The starting design is a nanobody of 113 residues, modelled against a DUF4936 domain-containing protein from Kyrpidia. It sits with its CDR loops and part of its framework across two helical stretches of the target and a neighbouring loop. The structures and binding effects described here are all computed, and nothing has been measured.

The target sequence, which may be one domain of the protein, is: MVMWKVYIEYRVADDRERAFRAALPSLKKEMKELPGGAVSSWSLWEGWDQPNLFVEEVLCGSLQAAQGVAATVDSPAPTGERVEIVSPAEGRGAMAEGDAHHEEGDKERFLLPPQLNLLRQWAARRADLGAHRFHVWIFEER

The starting nanobody, numbered sequentially along its chain, is: EVQLVESGGGVVQPGGSLRLSCVASRITVSSVSMAWYRQTPGNQRDWLATILTSGTIVYADSVKGRFTVSRDNAKNTVYLQMNSLRPEDTALYYCRDDNHDYWGQGTLVTVSS

Predicted complex (target, then binder):
């Protein structure tokens, strides 16, 4: 099985750093619930010689899960705005529909609803705490 | 234009309590991260606490356990309840919309015997 790595890089505004760091212990405790199924691990890193630079690393067992994680960076749960639901049916025309092949192995390929919810809530909270200048990469294991 | 108006400052003895209010206009306090800061002469503004849009509240170590933030959305107001006040809590207290960098004018708290 080929592993996939998502790196989410951002900075925290200088005048928001203390609030961000004060929130981290409780928020990291919540994010420890993210692993499971298609997600192997989540971890948070700080740049050694870079002011307020942070990187989140998410290890995934599939490209689909990695893409799902990356997408939450651009679509956090809005603070006063309902997240628009993107129907899976948008892709059905190009793919054979009526196919239930997602039922088996879906837990190993796709983010589960609780994982997606957790990722979207975390995305909103880090932005509220001053995270900005996001860059996202997906890496394939060789 | 966004305005933030702090009130509730005054003179209290050590060990006393005060409740500060921050009334906002032209923004909704539940739609932004609201924070409290304080400043003493010759020093930078010092972060005290933030209430996130989610309702999650984070505190600086120096005030944790003594200060409590709350929010009343119907009044569009954020509060800072200050207990067990010490002389070193004497400062000008500000509220801030942390998302848009809007500040109030501040309210003075003096703790002295």
């Amino acid at each position: 099985m080929v592993m996939w790595k998502v790196y989410i890089e951002y900075r925290v505004a200088d005048d928001r750093e203390r609030a961000f760091r004060a929130a981290l212990p409780s928020l990291k405790k919540e994010m420890k619930e993210l692993p499971g199924g298609a997600v192997s691990s989540w971890s948070l890193w700080e740049g050694w010689d870079q002011p307020n630079l942070f990187v989140e690393e998410v290890l995934c067992g599939s490209l689909q899960a990695a893409q799902g994680v990356a997408a939450t960076v651009d679509s956090p749960a809005p603070t006063g705005e309902r997240v628009e639901i993107v129907s899976p049916a948008e892709g059905r025309g190009a793919m054979a529909e009526g196919d239930a092949h997602h039922e088996e192995g879906d837990k190993e390929r796709f983010l589960l609803p609780p994982q997606l919810n957790l990722l979207r809530q975390w995305a909103a909270r880090r932005a509220d705490l001053g995270a900005h200048r996001f860059h996202v990469w997906i890496f394939e294991e060789r | 234009e966004v305005q933030l108006v702090e009130s509730g400052g005054g003179v209290v003895q050590p060990g006393g309590s005060l409740r500060l209010s921050c009334v906002a206009s032209r923004i909704t306090v539940s739609s932004v991260s609201m924070a409290w800061y304080r400043q003493t002469p010759g020093n930078q503004r010092d972060w005290l606490a933030t209430i996130l849009t989610s309702g999650t509240i984070v505190y600086a170590d120096s005030v944790k356990g003594r200060f409590t933030v709350s929010r009343d959305n119907a009044k569009n107001t954020v509060y800072l309840q200050m207990n067990s006040l010490r002389p070193e809590d004497t400062a000008l207290y500000y509220c801030r919309d942390d998302n848009h960098d809007y500040w109030g004018q501040g309210t003075l708290v003096t703790v002295s015997s």

On one helical stretch, the binder's Trp47 and Val58 rest against the target's Ala19 and Ala22, while the binder's Asp46 forms a salt bridge with the target's Arg18. On the other, the binder's Ser33, Leu52 and Thr53 gather around the target's Asp128. In CDR3, Arg96 and Asp98 pair with the target's loop residues Asp15 and Arg16. Each step alters the current lead, meaning the best design so far, and is judged against it.

We begin with V58S in CDR2, which is computed to be strongly unfavorable. Val58 covers the target's Ala19, Ala22 and Ala23, and with serine there the model finds no reliable pose. A patch of alanine methyl groups probably needs a nonpolar partner, and serine is both smaller and polar.

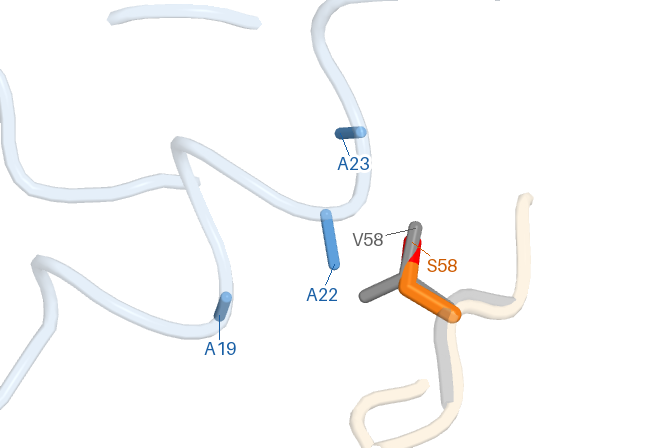
V58S is overlaid on the earlier pose beside the target's Ala19, Ala22 and Ala23, with the old side chain gray, the new one orange and target residues blue. Dashes in these pictures mark polar contacts in a single prediction; the text counts only contacts that most of the models share.

Next, D98G in CDR3 is predicted to weaken binding greatly. Asp98 lies against the target's Arg16, holding it with a salt bridge and a backbone hydrogen bond. Glycine gives up the charge and loosens the backbone, and the binder's placement becomes uncertain.

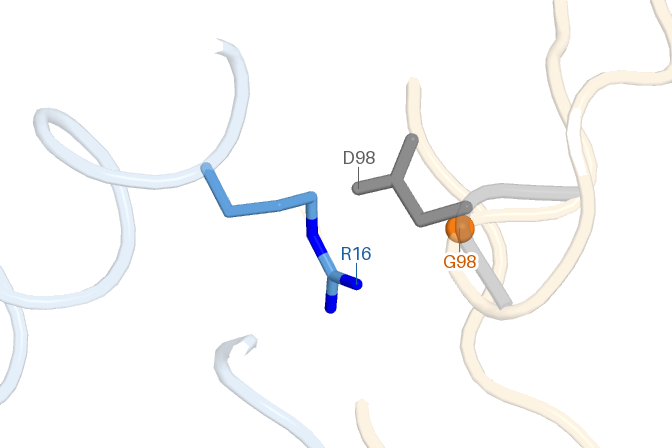
D98G is laid onto the earlier pose, with the target's Arg16.

With D98S, predicted affinity is again far lower, and no dependable complex emerges. Serine is less flexible than glycine and can form hydrogen bonds, so the shared problem seems to be the missing negative charge opposite the target's Arg16.

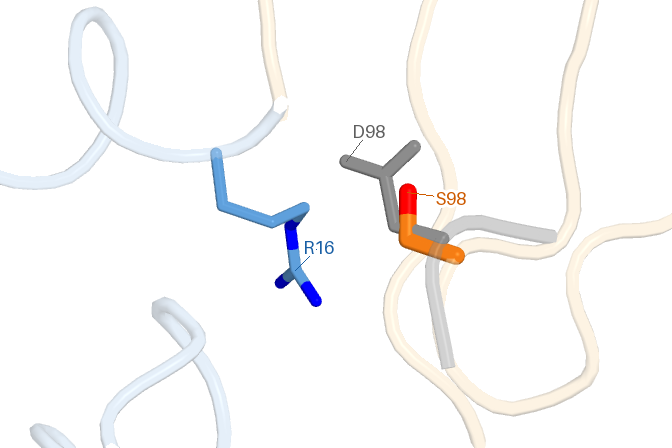
D98S appears on the earlier pose next to the target's Arg16.

S31N, in CDR1, leaves predicted affinity about the same. Neither serine nor asparagine keeps a steady contact with the target, so there is little to gain or lose. The lead retains Ser31.

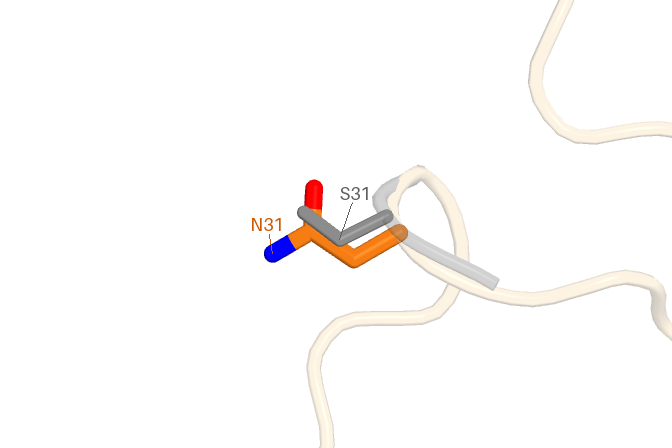
S31N is shown with no target residue near enough to draw.

Back in CDR2, S54L is favored by the calculation. Ser54 only grazes the target's Arg125, whereas leucine settles against Gln121 on the same helix, and the binder's Ser33 now also presses on the target's Asp128. The longer nonpolar side chain plausibly covers surface that serine cannot reach. Leu54 joins the current lead.

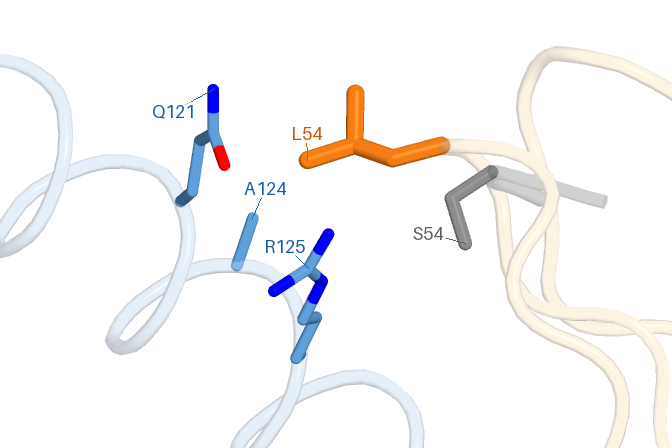
S54L is shown with the target's Gln121, Ala124 and Arg125.

The CDR3 replacement R96I is computed to be highly unfavorable. Arg96 forms a salt bridge with the target's Asp15, though it also lies near the like charge of Arg16. Isoleucine removes both attraction and repulsion, and the pose becomes unreliable, suggesting that the attraction matters more.

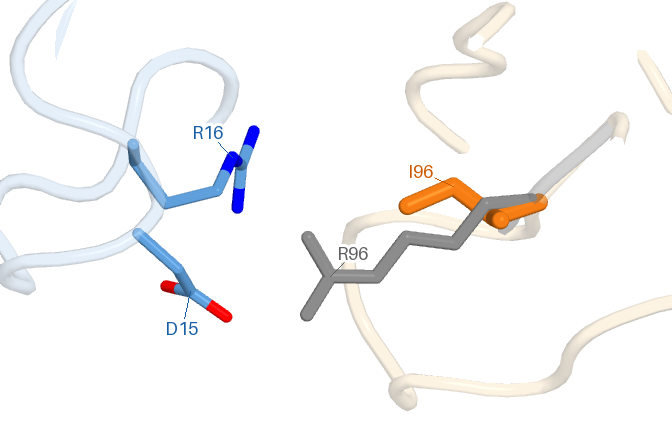
R96I is overlaid on the earlier pose near the target's Asp15 and Arg16.

Further along that loop, N99G is predicted to strengthen binding. Asn99 brushes the target's Arg16, Ala127 and Asp128, and glycine brushes only Arg16. These contacts do not explain the gain, although glycine may let the loop bend more comfortably. Gly99 is carried forward.

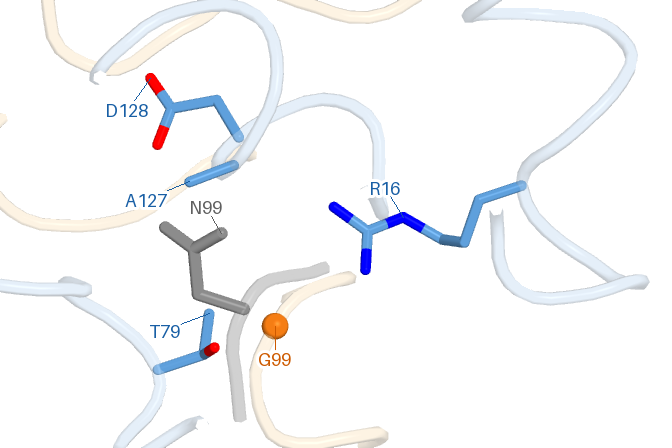
N99G is shown among the target's Arg16, Thr79, Ala127 and Asp128.

The pair T53N/R96P is heavily disfavored by the calculation. In CDR2, Thr53 nestles against the target's Asp128 and hydrogen-bonds to it, partly through backbone, while Arg96 pairs with the target's Asp15. Asparagine changes the shape at one site, proline removes the charge at the other, and no convincing pose remains. We cannot divide the loss between them.

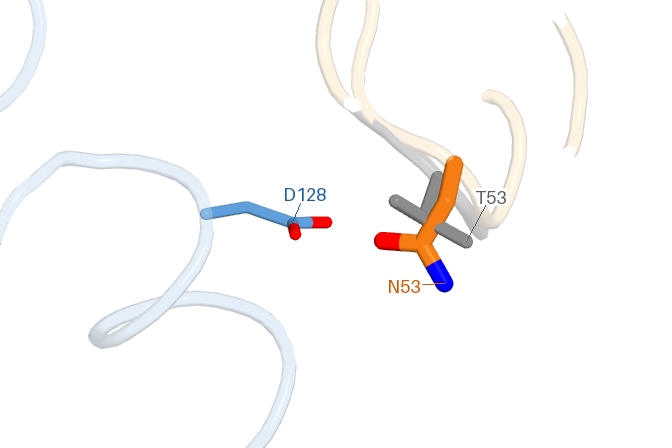
T53N, from the pair, is placed on the earlier pose beside the target's Asp128.

For L52F/D98N, predicted affinity is much lower. Leu52 in CDR2 fits against the target's Arg125, Asp128 and Leu129, where a phenyl ring may be too bulky. Asparagine resembles Asp98 in shape but cannot form its salt bridge with the target's Arg16. The model cannot settle on a placement, and either replacement could be responsible.

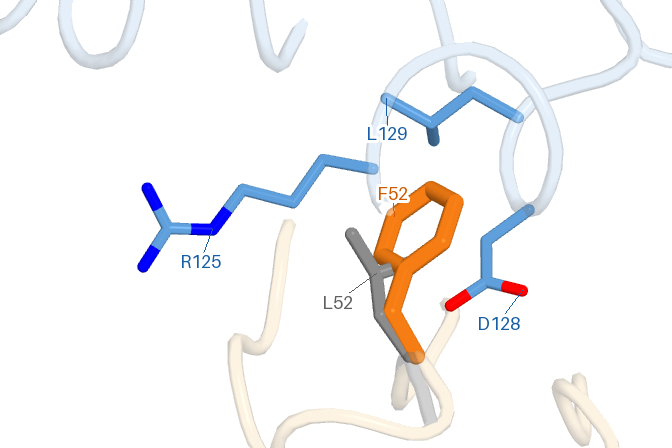
L52F, from the pair, is overlaid on the earlier pose with the target's Arg125, Asp128 and Leu129.

In CDR1, S33P is computed to be favorable. Ser33 leans on the target's Asp128 and hydrogen-bonds to its backbone. Proline gives up that bond but keeps the close contact, and perhaps its ring fits snugly or steadies the loop enough to compensate. The current lead takes Pro33.

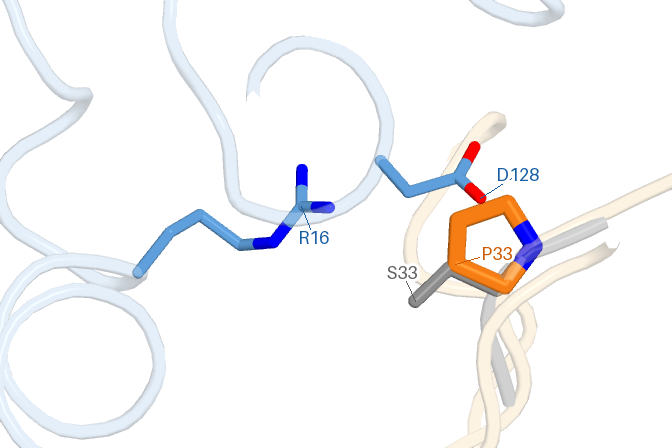
S33P is shown with the target's Arg16 and Asp128.

R96Y is predicted to weaken binding sharply. Tyrosine is long and can donate a hydrogen bond, but it cannot reproduce the salt bridge to the target's Asp15, and the pose is left in doubt. Like isoleucine, it points to a need for positive charge here.

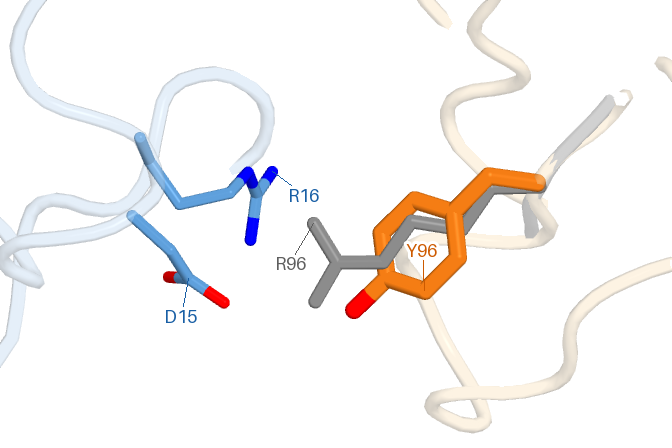
R96Y is laid onto the earlier pose near the target's Asp15 and Arg16.

With T53D, predicted affinity is far lower, and the complex has no trustworthy arrangement. Threonine's hydroxyl can donate a hydrogen bond to the target's Asp128. Aspartate cannot, and it would bring a negative charge up to another, which likely adds repulsion.

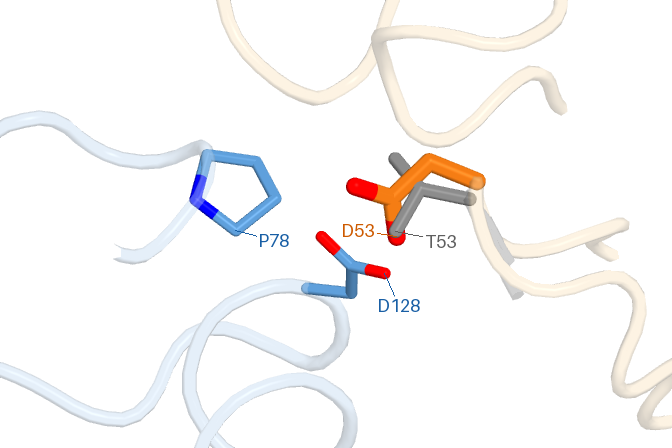
T53D appears on the earlier pose with the target's Pro78 and Asp128.

The combination T50V/G99R is favored by the calculation. In CDR2, Thr50 just reaches the target's Ala19, and valine, similar in shape but nonpolar, lightly touches both Ala19 and Leu129. Gly99 has no steady contact in the current lead, whereas arginine forms a salt bridge with the target's Asp128. Both are chemically plausible gains, but this step cannot separate them, and both are kept.

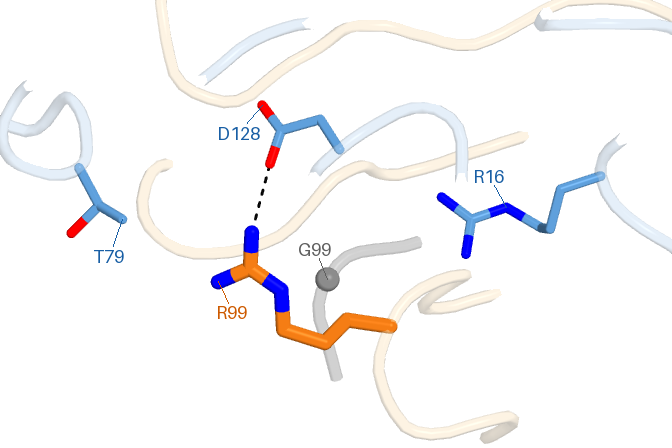
G99R, from the pair, is shown with the target's Arg16, Thr79 and Asp128.

V50W is computed to be strongly unfavorable. Valine makes only glancing contact with the target's Ala19 and Leu129, yet with tryptophan no credible pose is found. The space that accepts threonine or valine is probably too small for an indole ring.

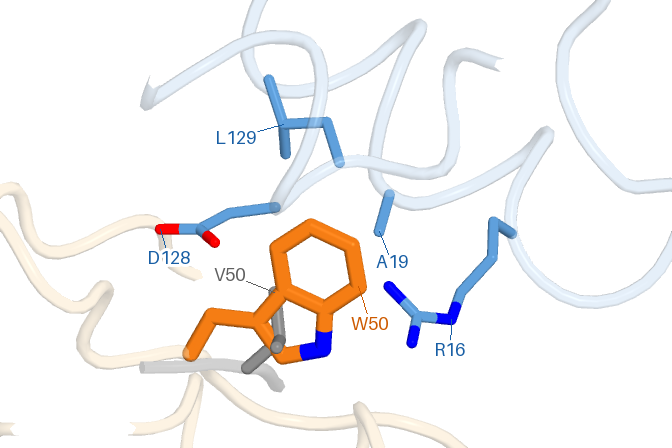
V50W is placed on the earlier pose among the target's Arg16, Ala19, Asp128 and Leu129.

R99N, which restores the starting residue, is roughly neutral in the calculation. The salt bridge to the target's Asp128 gives way to a hydrogen bond with its Arg16. That bridge therefore seems dispensable, which hints that Val50 contributed to the earlier paired gain. Arg99 stays in the lead.

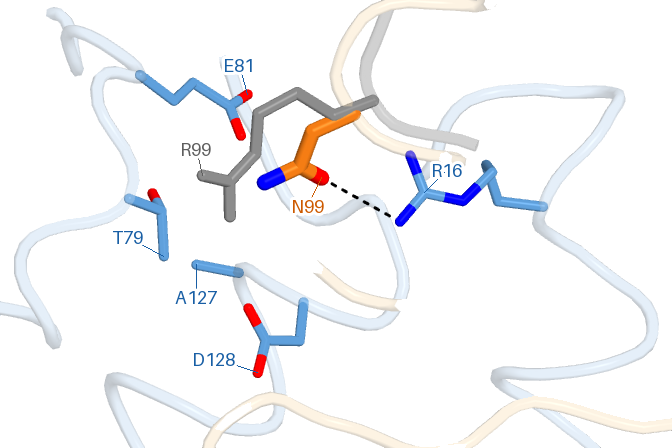
R99N is shown with nearby target residues, including Arg16, Ala127 and Asp128.

D98T is strongly disfavored by the calculation. Threonine keeps none of aspartate's hold on the target's Arg16 and finds no steady partner elsewhere, and the binder shifts position. This suggests that the charge pair helps fix where the whole nanobody sits.

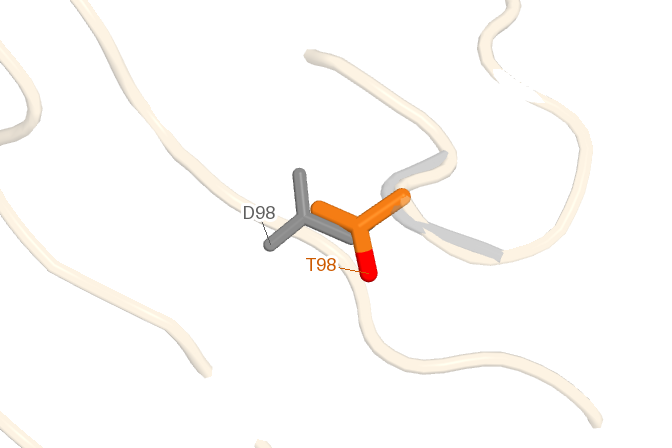
D98T is shown with the old binder laid onto the new pose and no target residue close enough to draw.

L54A/D98R is predicted to weaken binding severely. Leu54 by now covers the target's Gln121 and Ala124, which alanine is probably too short to do, and arginine at position 98 would face the like charge of the target's Arg16. No reliable pose results. The other replacements of Asp98 make the charge reversal a likely cause, but its share is not isolated.

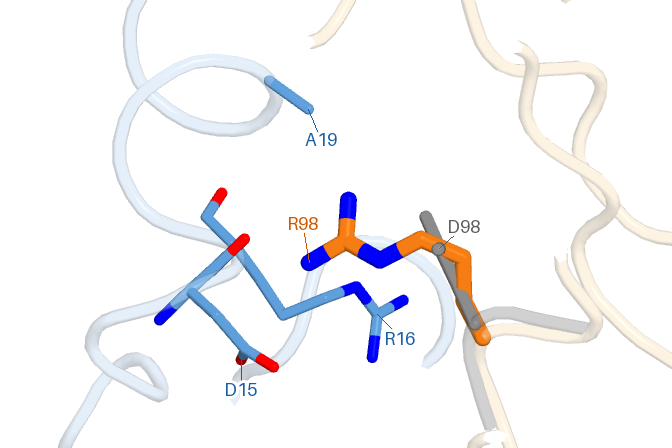
D98R, from the pair, is overlaid on the earlier pose with the target's Asp15, Arg16 and Ala19.

The best design overall carries S33P/T50V/S54L/N99R. Its predicted affinity is far higher than that of the starting nanobody, and its interface is modelled with confidence.

Its sequence is: EVQLVESGGGVVQPGGSLRLSCVASRITVSSVPMAWYRQTPGNQRDWLAVILTLGTIVYADSVKGRFTVSRDNAKNTVYLQMNSLRPEDTALYYCRDDRHDYWGQGTLVTVSS

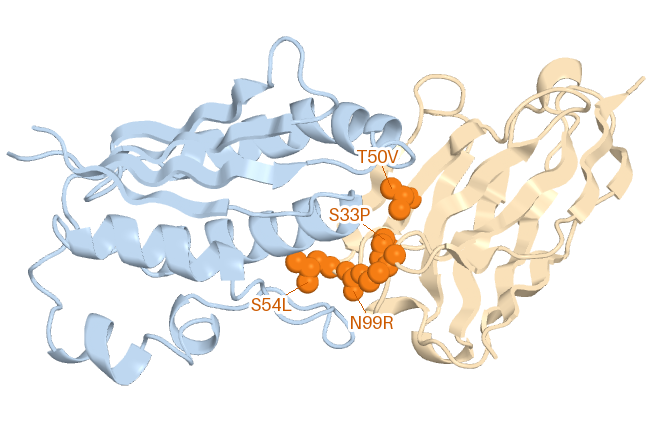
The whole final complex shows the target in pale blue, the binder in pale orange and the side chains that differ from the start as orange spheres.

So what does this target want from a binder? The predictions favor complementary charges at its loop, with the binder's Asp98 facing Arg16 and the binder's Arg96 facing Asp15. They favor nonpolar cover for the target's alanine patch from Val58, and a neutral hydrogen-bond donor, Thr53, at the target's Asp128. The binder's Asp46 and Trp47 remain against the target's Arg18, and its Leu52 against Leu129, though none is tested alone.

Around that core, the calculation prefers proline at binder position 33, leucine at 54 to reach the target's Gln121 and Ala124, and a compact side chain such as valine at 50. Position 99 accepts varied chemistry, and the replacement at 31 makes little difference. The predictions argue against removing the charge at 96 or 98, putting a small polar residue at 58, placing an acid at 53, or crowding position 50 with a large ring.